# Fitting a helical minibinder to a PAS domain-containing protein

An exposed β-sheet poses an awkward chemical problem: a binder has to cover its greasy side chains while accommodating the amides and carboxylates around them. Here the sheet belonged to a PAS domain-containing protein from Lachnospiraceae, and its partner was a 63-residue minibinder. Every structure, gain, loss and neutral effect described was computed rather than measured.

Target sequence: MIHMSSVLASIKQGILICNKEGKIVYFNDTYGKMLGKRLEEVAGMPISKLRPGAQVPQVLRKGRKKENILRTEGNQEYYTNIYPILENEILTGTISIVTTIDKEKRKTQKKETLQKRVREFEKKEIEEMLFLYGYDTEGKKKVAKELGISLATLYNKLSF

Starting binder: SMTVEEQIKEVTKQIIKLIKEMDEIIKKHGPAALAGNPEYKEIYKELQKAVEKLLELMEEEEQ

Predicted starting complex, target first:
Amino acid sequence: MIHMSSVLASIKQGILICNKEGKIVYFNDTYGKMLGKRLEEVAGMPISKLRPGAQVPQVLRKGRKKENILRTEGNQEYYTNIYPILENEILTGTISIVTTIDKEKRKTQKKETLQKRVREFEKKEIEEMLFLYGYDTEGKKKVAKELGISLATLYNKLSF
Amino acid sequence: SMTVEEQIKEVTKQIIKLIKEMDEIIKKHGPAALAGNPEYKEIYKELQKAVEKLLELMEEEEQ
């Protein structure tokens, strides 16, 4: 009788809480396994001593959240969201939520996004030049020559 | 009825209180004396439960 969302939540997220001085107050089992530390070994230590690149001090200093912080530890990538904890606008500490990144999904998404952005940029450049040189065959030849591509390649880039 | 947003506010108040209690016990005893301390263990369990509730509520709000 295990609900799937409950199982996924317990597996995925590391939780870290620091006080207003940036010192470790709490972390869950998932976070502890990522560090290889028990809370009792490090409670009260500044997080910046344990993880020099930690962004908790910046959140405490500015009182503003930071999201989608990319972290790499060994062969594993994580992203971290850090939120200030406020009581009546008074800073009490921070909560950090750490999630594992699927490297294959991220690489695929990044490649497709770049390819799409390049394609859109090429179309815009070609259309601007066609506006200047003309949309007739002579204009297209001039655009192709200016871009250093064949006329056939130009037609391919315009065809969708 | 109590909205997800209202529940998040209530759980956040509880978390703030527990953070202060945890901070005080860490300062009072130091890290070496926390292991085996029943008061520390009880505050830790309450904080863990409250944090888990908060994450659950945040997931519901995103839907």

The binder's first helix laid I16, I19, M22 and I26 against the sheet, with K20 and D23 making polar contacts. Its second contributed Y40, Y44, L47, Q48, V51 and L55. This was the first baseline, and mutations carried forward only when a design improved on the baseline.

## K27Y/Q48N/L55Q/M58L

With K27Y/Q48N/L55Q/M58L, predicted binding suffered. Binder N48 hydrogen-bonded to target Y26, but Q55 lost the leucine's packing on target I15 and I97, and the binder shifted. Neither Y27 nor L58 held a contact. An amide probably suited that greasy patch poorly.

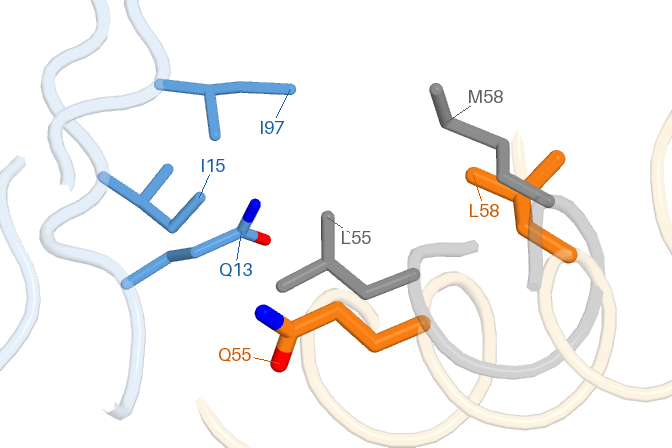
L55Q and M58L near target Q13, I15 and I97, with old side chains gray, new ones orange and target residues blue. Each close-up shows one of several predicted models, with close polar atoms joined by dashes; the text counts only contacts that most of the models share.

## I16L/K20R/Y44M/L47M

I16L/K20R/Y44M/L47M merits a look because it badly impaired modelled binding. Binder R20 kept the salt bridge to target E87, and L16 and M47 added packing. M44 could not replace tyrosine's hydrogen bond to the target F27 backbone, but the contacts hardly explained so large a loss.

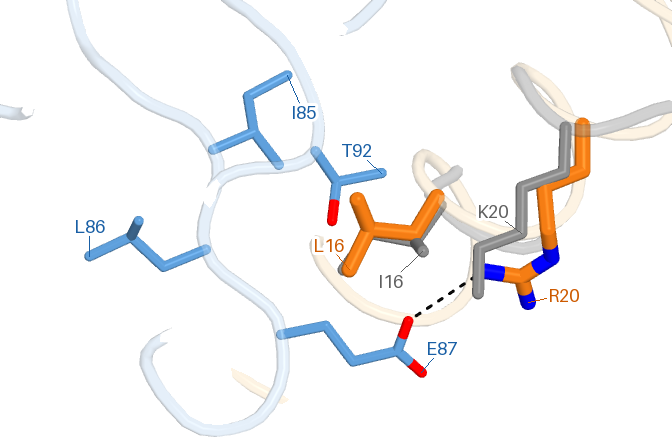
I16L and K20R with target I85, L86, E87 and T92.

## I16G/K27H/Y44F/L54N

With I16G/K27H/Y44F/L54N in place, computed binding was far weaker than the baseline's. No reliable pose emerged. Glycine removed the side chain that had covered target I85 and may have loosened the first helix, while phenylalanine lacked tyrosine's hydroxyl.

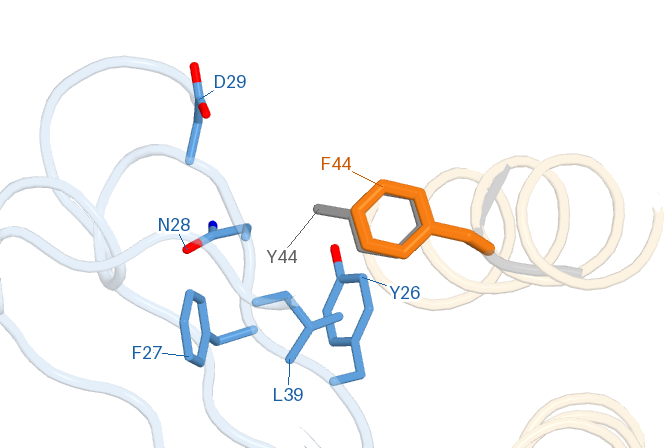
Y44F laid onto the baseline pose, with target Y26, F27 and L39.

## K20D/P31Y/Q48Y

Given K20D/P31Y/Q48Y, affinity was expected to fall steeply. Y31, in the binder's loop, reached target A43 and M45, and Y48 traded target Y26 for I11. D20 lost the salt bridge to target E87, which plausibly outweighed the new packing.

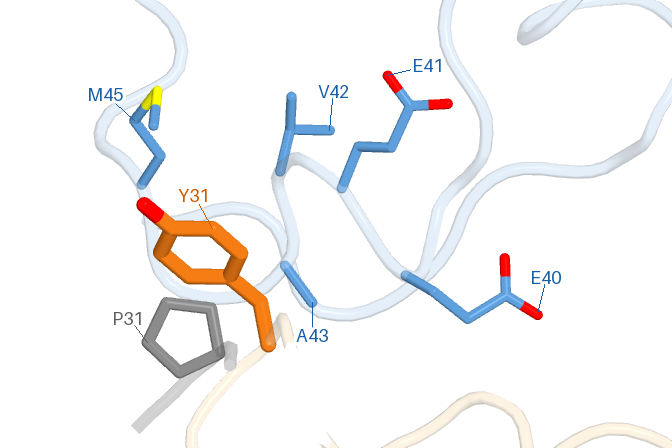
P31Y with target E40, A43 and M45.

## K20R/D23Q/K27N/Y44D

According to the prediction, K20R/D23Q/K27N/Y44D made the binder much worse at holding the target. Binder Q23 lost the hydrogen bond to target N19, and D44 bonded to target Y26 but left L39. The pose moved, perhaps because the new carboxylate was unwelcome near target E40.

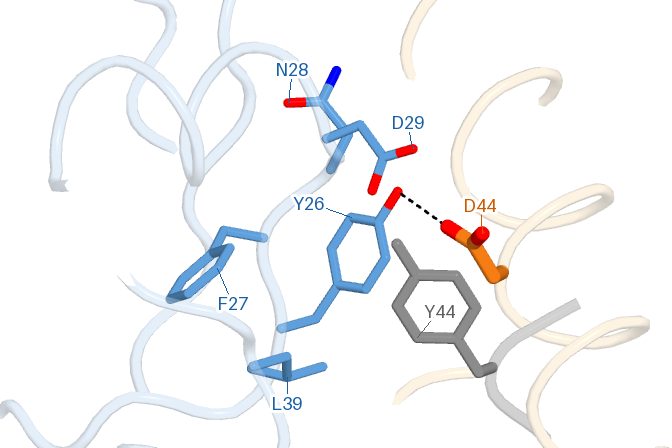
Y44D with target Y26, F27 and L39.

## D23E/L34E/Q48K

As for D23E/L34E/Q48K, predicted binding suffered heavily. The binder could not be placed with confidence, leaving the cause open. Its loop residue L34 had grazed target E40, so a glutamate there may have been repelled.

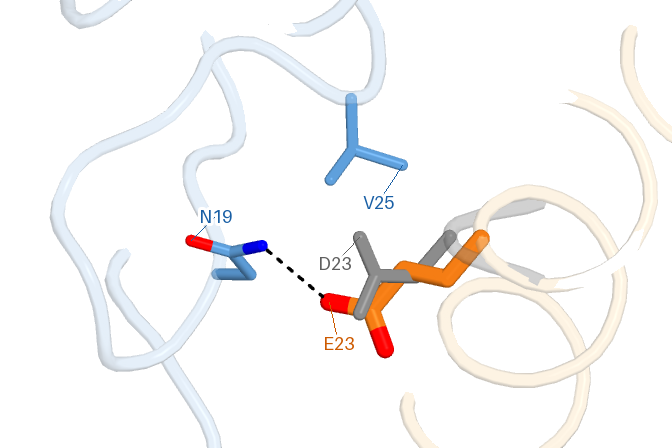
D23E with target N19 and V25.

## I16L/I19L/L55R

I16L/I19L/L55R merits a look because it left modelled binding about level. Binder R55 abandoned target I15 and I97 to hydrogen-bond with the backbone of A9 and S10. The binder shifted, and its Y40 and Y44 lost their hydrogen bonds. Gains and losses apparently cancelled, and the baseline stood.

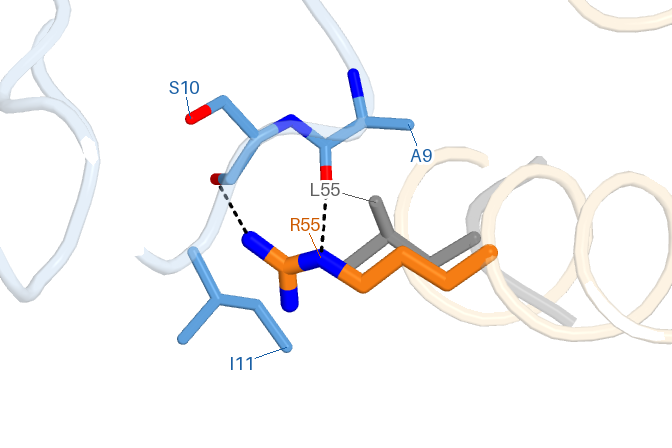
L55R with target A9, S10 and I11, the old binder laid onto the new pose.

## I26Y/L34S/Y40H/L55H

With I26Y/L34S/Y40H/L55H in place, computed binding fell far below the baseline's. In a shifted pose, the binder's Y26, S34 and H55 all made hydrogen bonds. However, H40 only brushed target L39 and H55 left target I15 and I97, suggesting that polar contacts did not repay the lost burial.

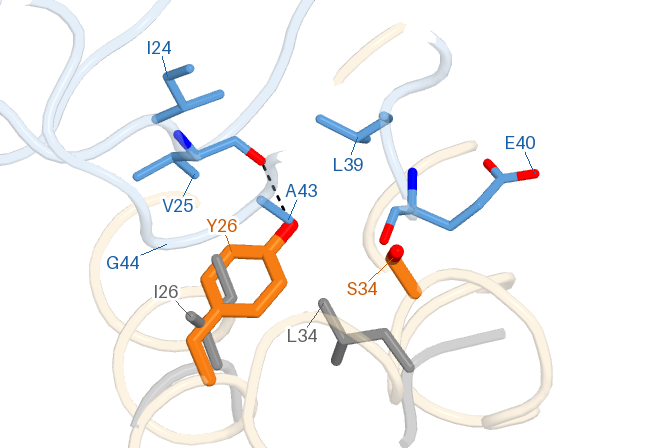
I26Y and L34S with target V25, E40 and A43, the old binder laid onto the new pose.

## K20M/D23A/Y44L

Under K20M/D23A/Y44L, expected affinity dropped sharply. No trustworthy complex was found. These nonpolar side chains could not reproduce the polar links to target E87, N19 and the F27 backbone, which may have helped keep the helices in register.

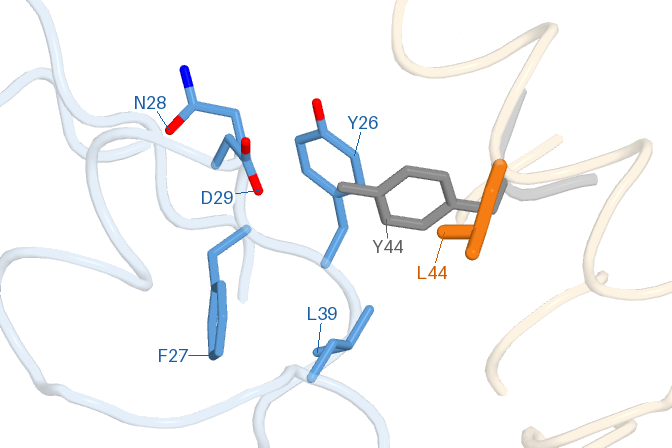
Y44L laid onto the baseline pose, with target Y26, F27 and L39.

## Y44W/L47Y/L55M

By the prediction, Y44W/L47Y/L55M left the binder far less able to hold the target. Its placement was uncertain. Binder positions 44 and 47 had both rested on target Y26, so enlarging them together may have crowded that ring.

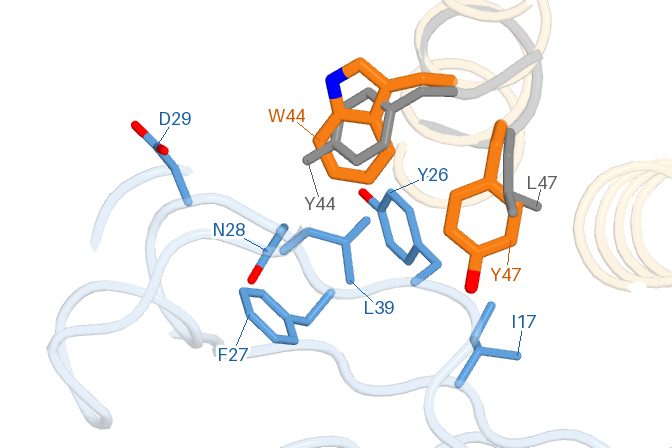
Y44W and L47Y laid onto the baseline pose, with target I17, Y26 and L39.

## I19S/K20S/D23E/I26D

In the case of I19S/K20S/D23E/I26D, modelled binding deteriorated severely. There was no dependable pose to inspect. The first helix had given up the isoleucines covering target I17, V25 and A43, along with its salt-bridging lysine, and its face was probably too polar for the sheet.

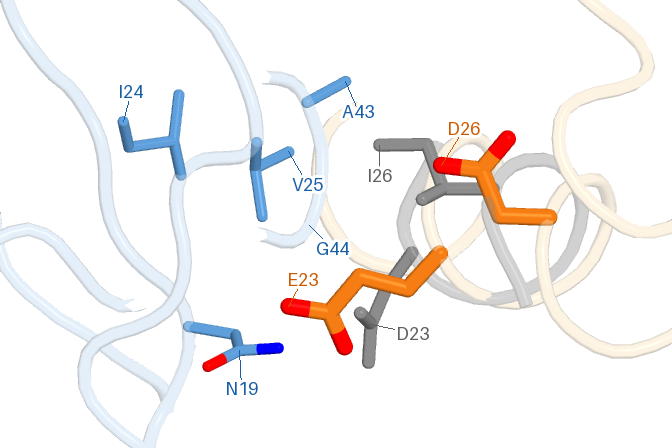
D23E and I26D laid onto the baseline pose, with target N19, V25 and A43.

## I26F/L47F/M58F

I26F/L47F/M58F deserves attention because it greatly weakened predicted binding. All three positions stayed hydrophobic, yet no convincing arrangement appeared. Rigid rings may have fitted less well than the aliphatic side chains against target V25 and Y26.

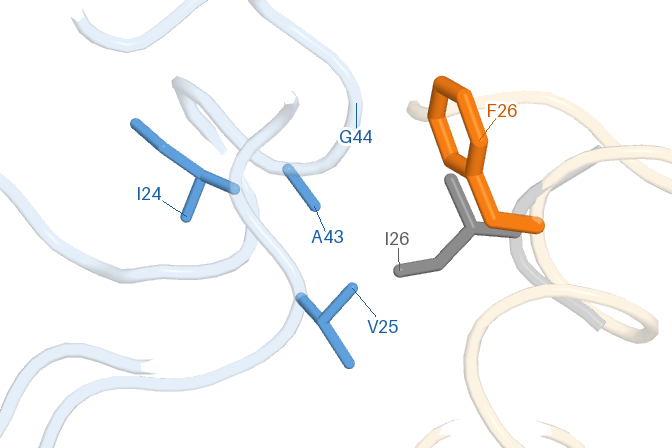
I26F laid onto the baseline pose, with target I24, V25, A43 and G44.

## K20M/Y44F/Q48A/L54V

With K20M/Y44F/Q48A/L54V in place, computed binding was weaker than the baseline's. Binder F44 and A48 still leaned on target Y26, while V54 stayed off the interface. The links to target E87 and the F27 backbone disappeared, so the cost was probably polar, although neither loss was isolated.

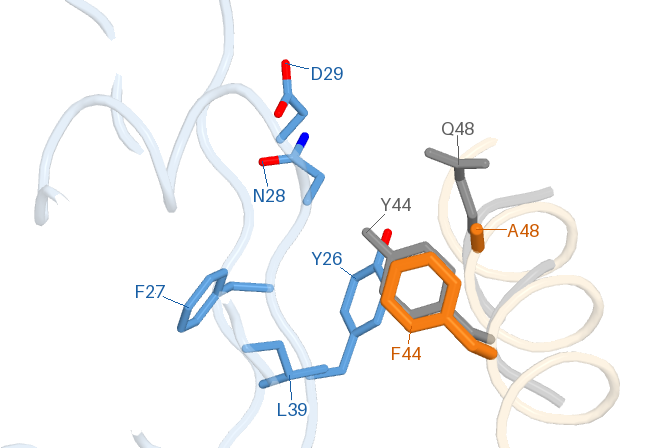
Y44F and Q48A with target Y26, F27 and L39.

## D23E/Y44K/L55V

Given D23E/Y44K/L55V, affinity was expected to increase. Binder K44 gave up the backbone hydrogen bond, but still lay against target Y26 and L39 and formed a salt bridge with E40. Lysine's hydrocarbon stem and charged tip plausibly suited this greasy patch with an acidic edge. Binder E23 kept the hydrogen bond to target N19, while V55 only skimmed target Q13, I15 and I97. All three mutations entered the baseline, sharing the credit.

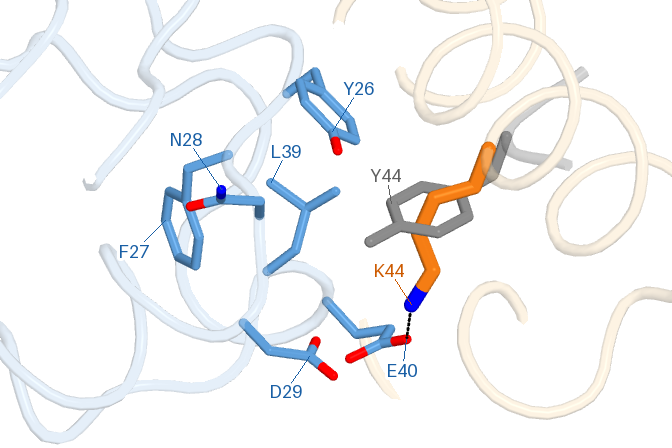
Y44K with target Y26, L39 and E40.

## K20A/E23L/K44Y/E52Q

According to the prediction, K20A/E23L/K44Y/E52Q made the binder much worse at holding the target than the new baseline. No pose was credible. Tyrosine had been tolerated at binder position 44 originally, so the likelier trouble was removing the partners of target E87, N19 and E40 all at once.

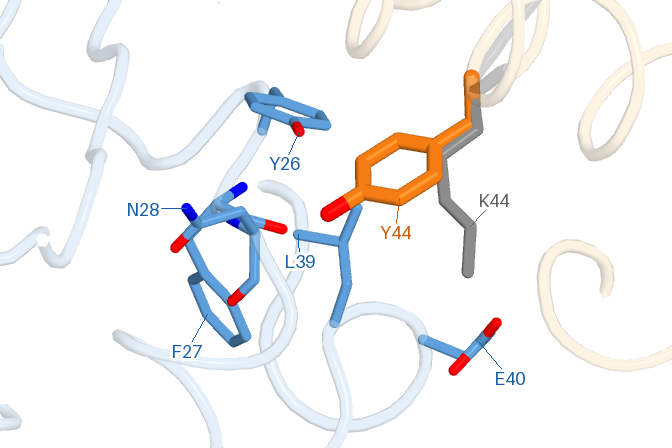
K44Y laid onto the baseline pose, with target Y26, L39 and E40.

## I19V/K20R/K49I/V51T

With I19V/K20R/K49I/V51T, predicted binding improved. Binder V19 still covered target I17 and V25, and R20 retained the bridge to E87. On the second helix, I49 met target L8, where lysine had made no lasting contact, and T51 touched target Y26 as well as I15. The wider packing may explain the gain, though no mutation was tested alone. All four were kept.

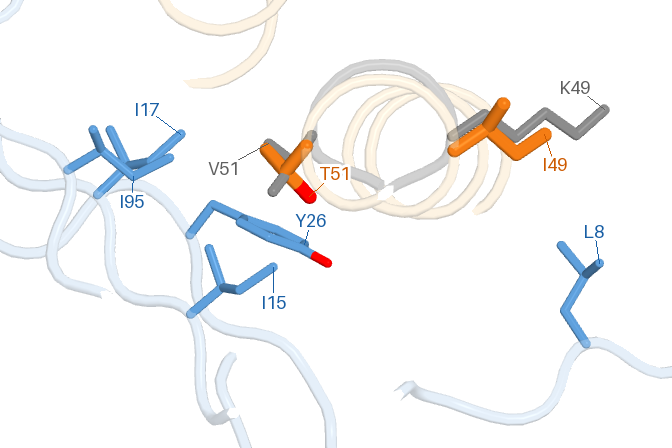
V51T and K49I with target L8, I15 and Y26.

## I19V/K20R/D23E/Y44K/K49I/V51T/L55V

The best design combined these seven mutations and was predicted to bind better than the start, with a confidently modelled interface.

Final binder: SMTVEEQIKEVTKQIIKLVREMEEIIKKHGPAALAGNPEYKEIKKELQIATEKLVELMEEEEQ

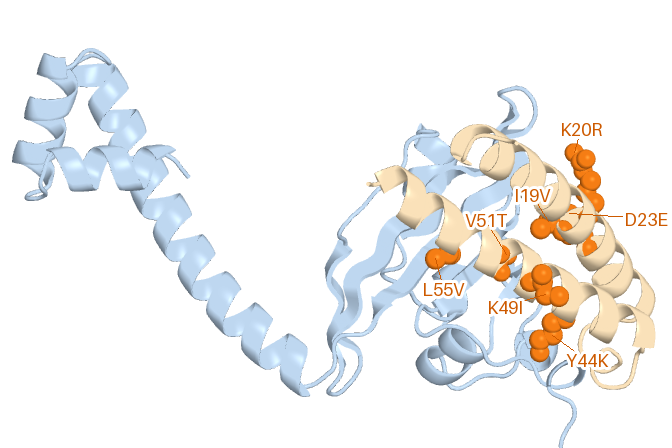
The final complex, with the target pale blue, the binder pale orange and side chains that differ from the start as orange spheres.

## What this target wants

The predictions favored a mostly aliphatic binder face: I16 on target I85, V19 on I17 and V25, M22 and I26 on V25, and L47 on Y26. Modest side chains continued it along the second helix, with I49 on target L8, and T51 and V55 on I15.

Around that face, they favored a positive residue at binder position 20 for target E87, an acid at 23 for target N19, and tyrosine at 40 against target L39 and E40. The best design had lysine at 44, although in the final model it retained only its packing on target Y26 and L39, so its salt bridge may not be essential.

Because mutations came in groups, the warnings are inferences too. The predictions disfavored designs that removed the positive charge at binder position 20, put acids at 34 or 44 near target E40, made 19 and 26 polar together, or introduced aromatic rings at 26 or 47.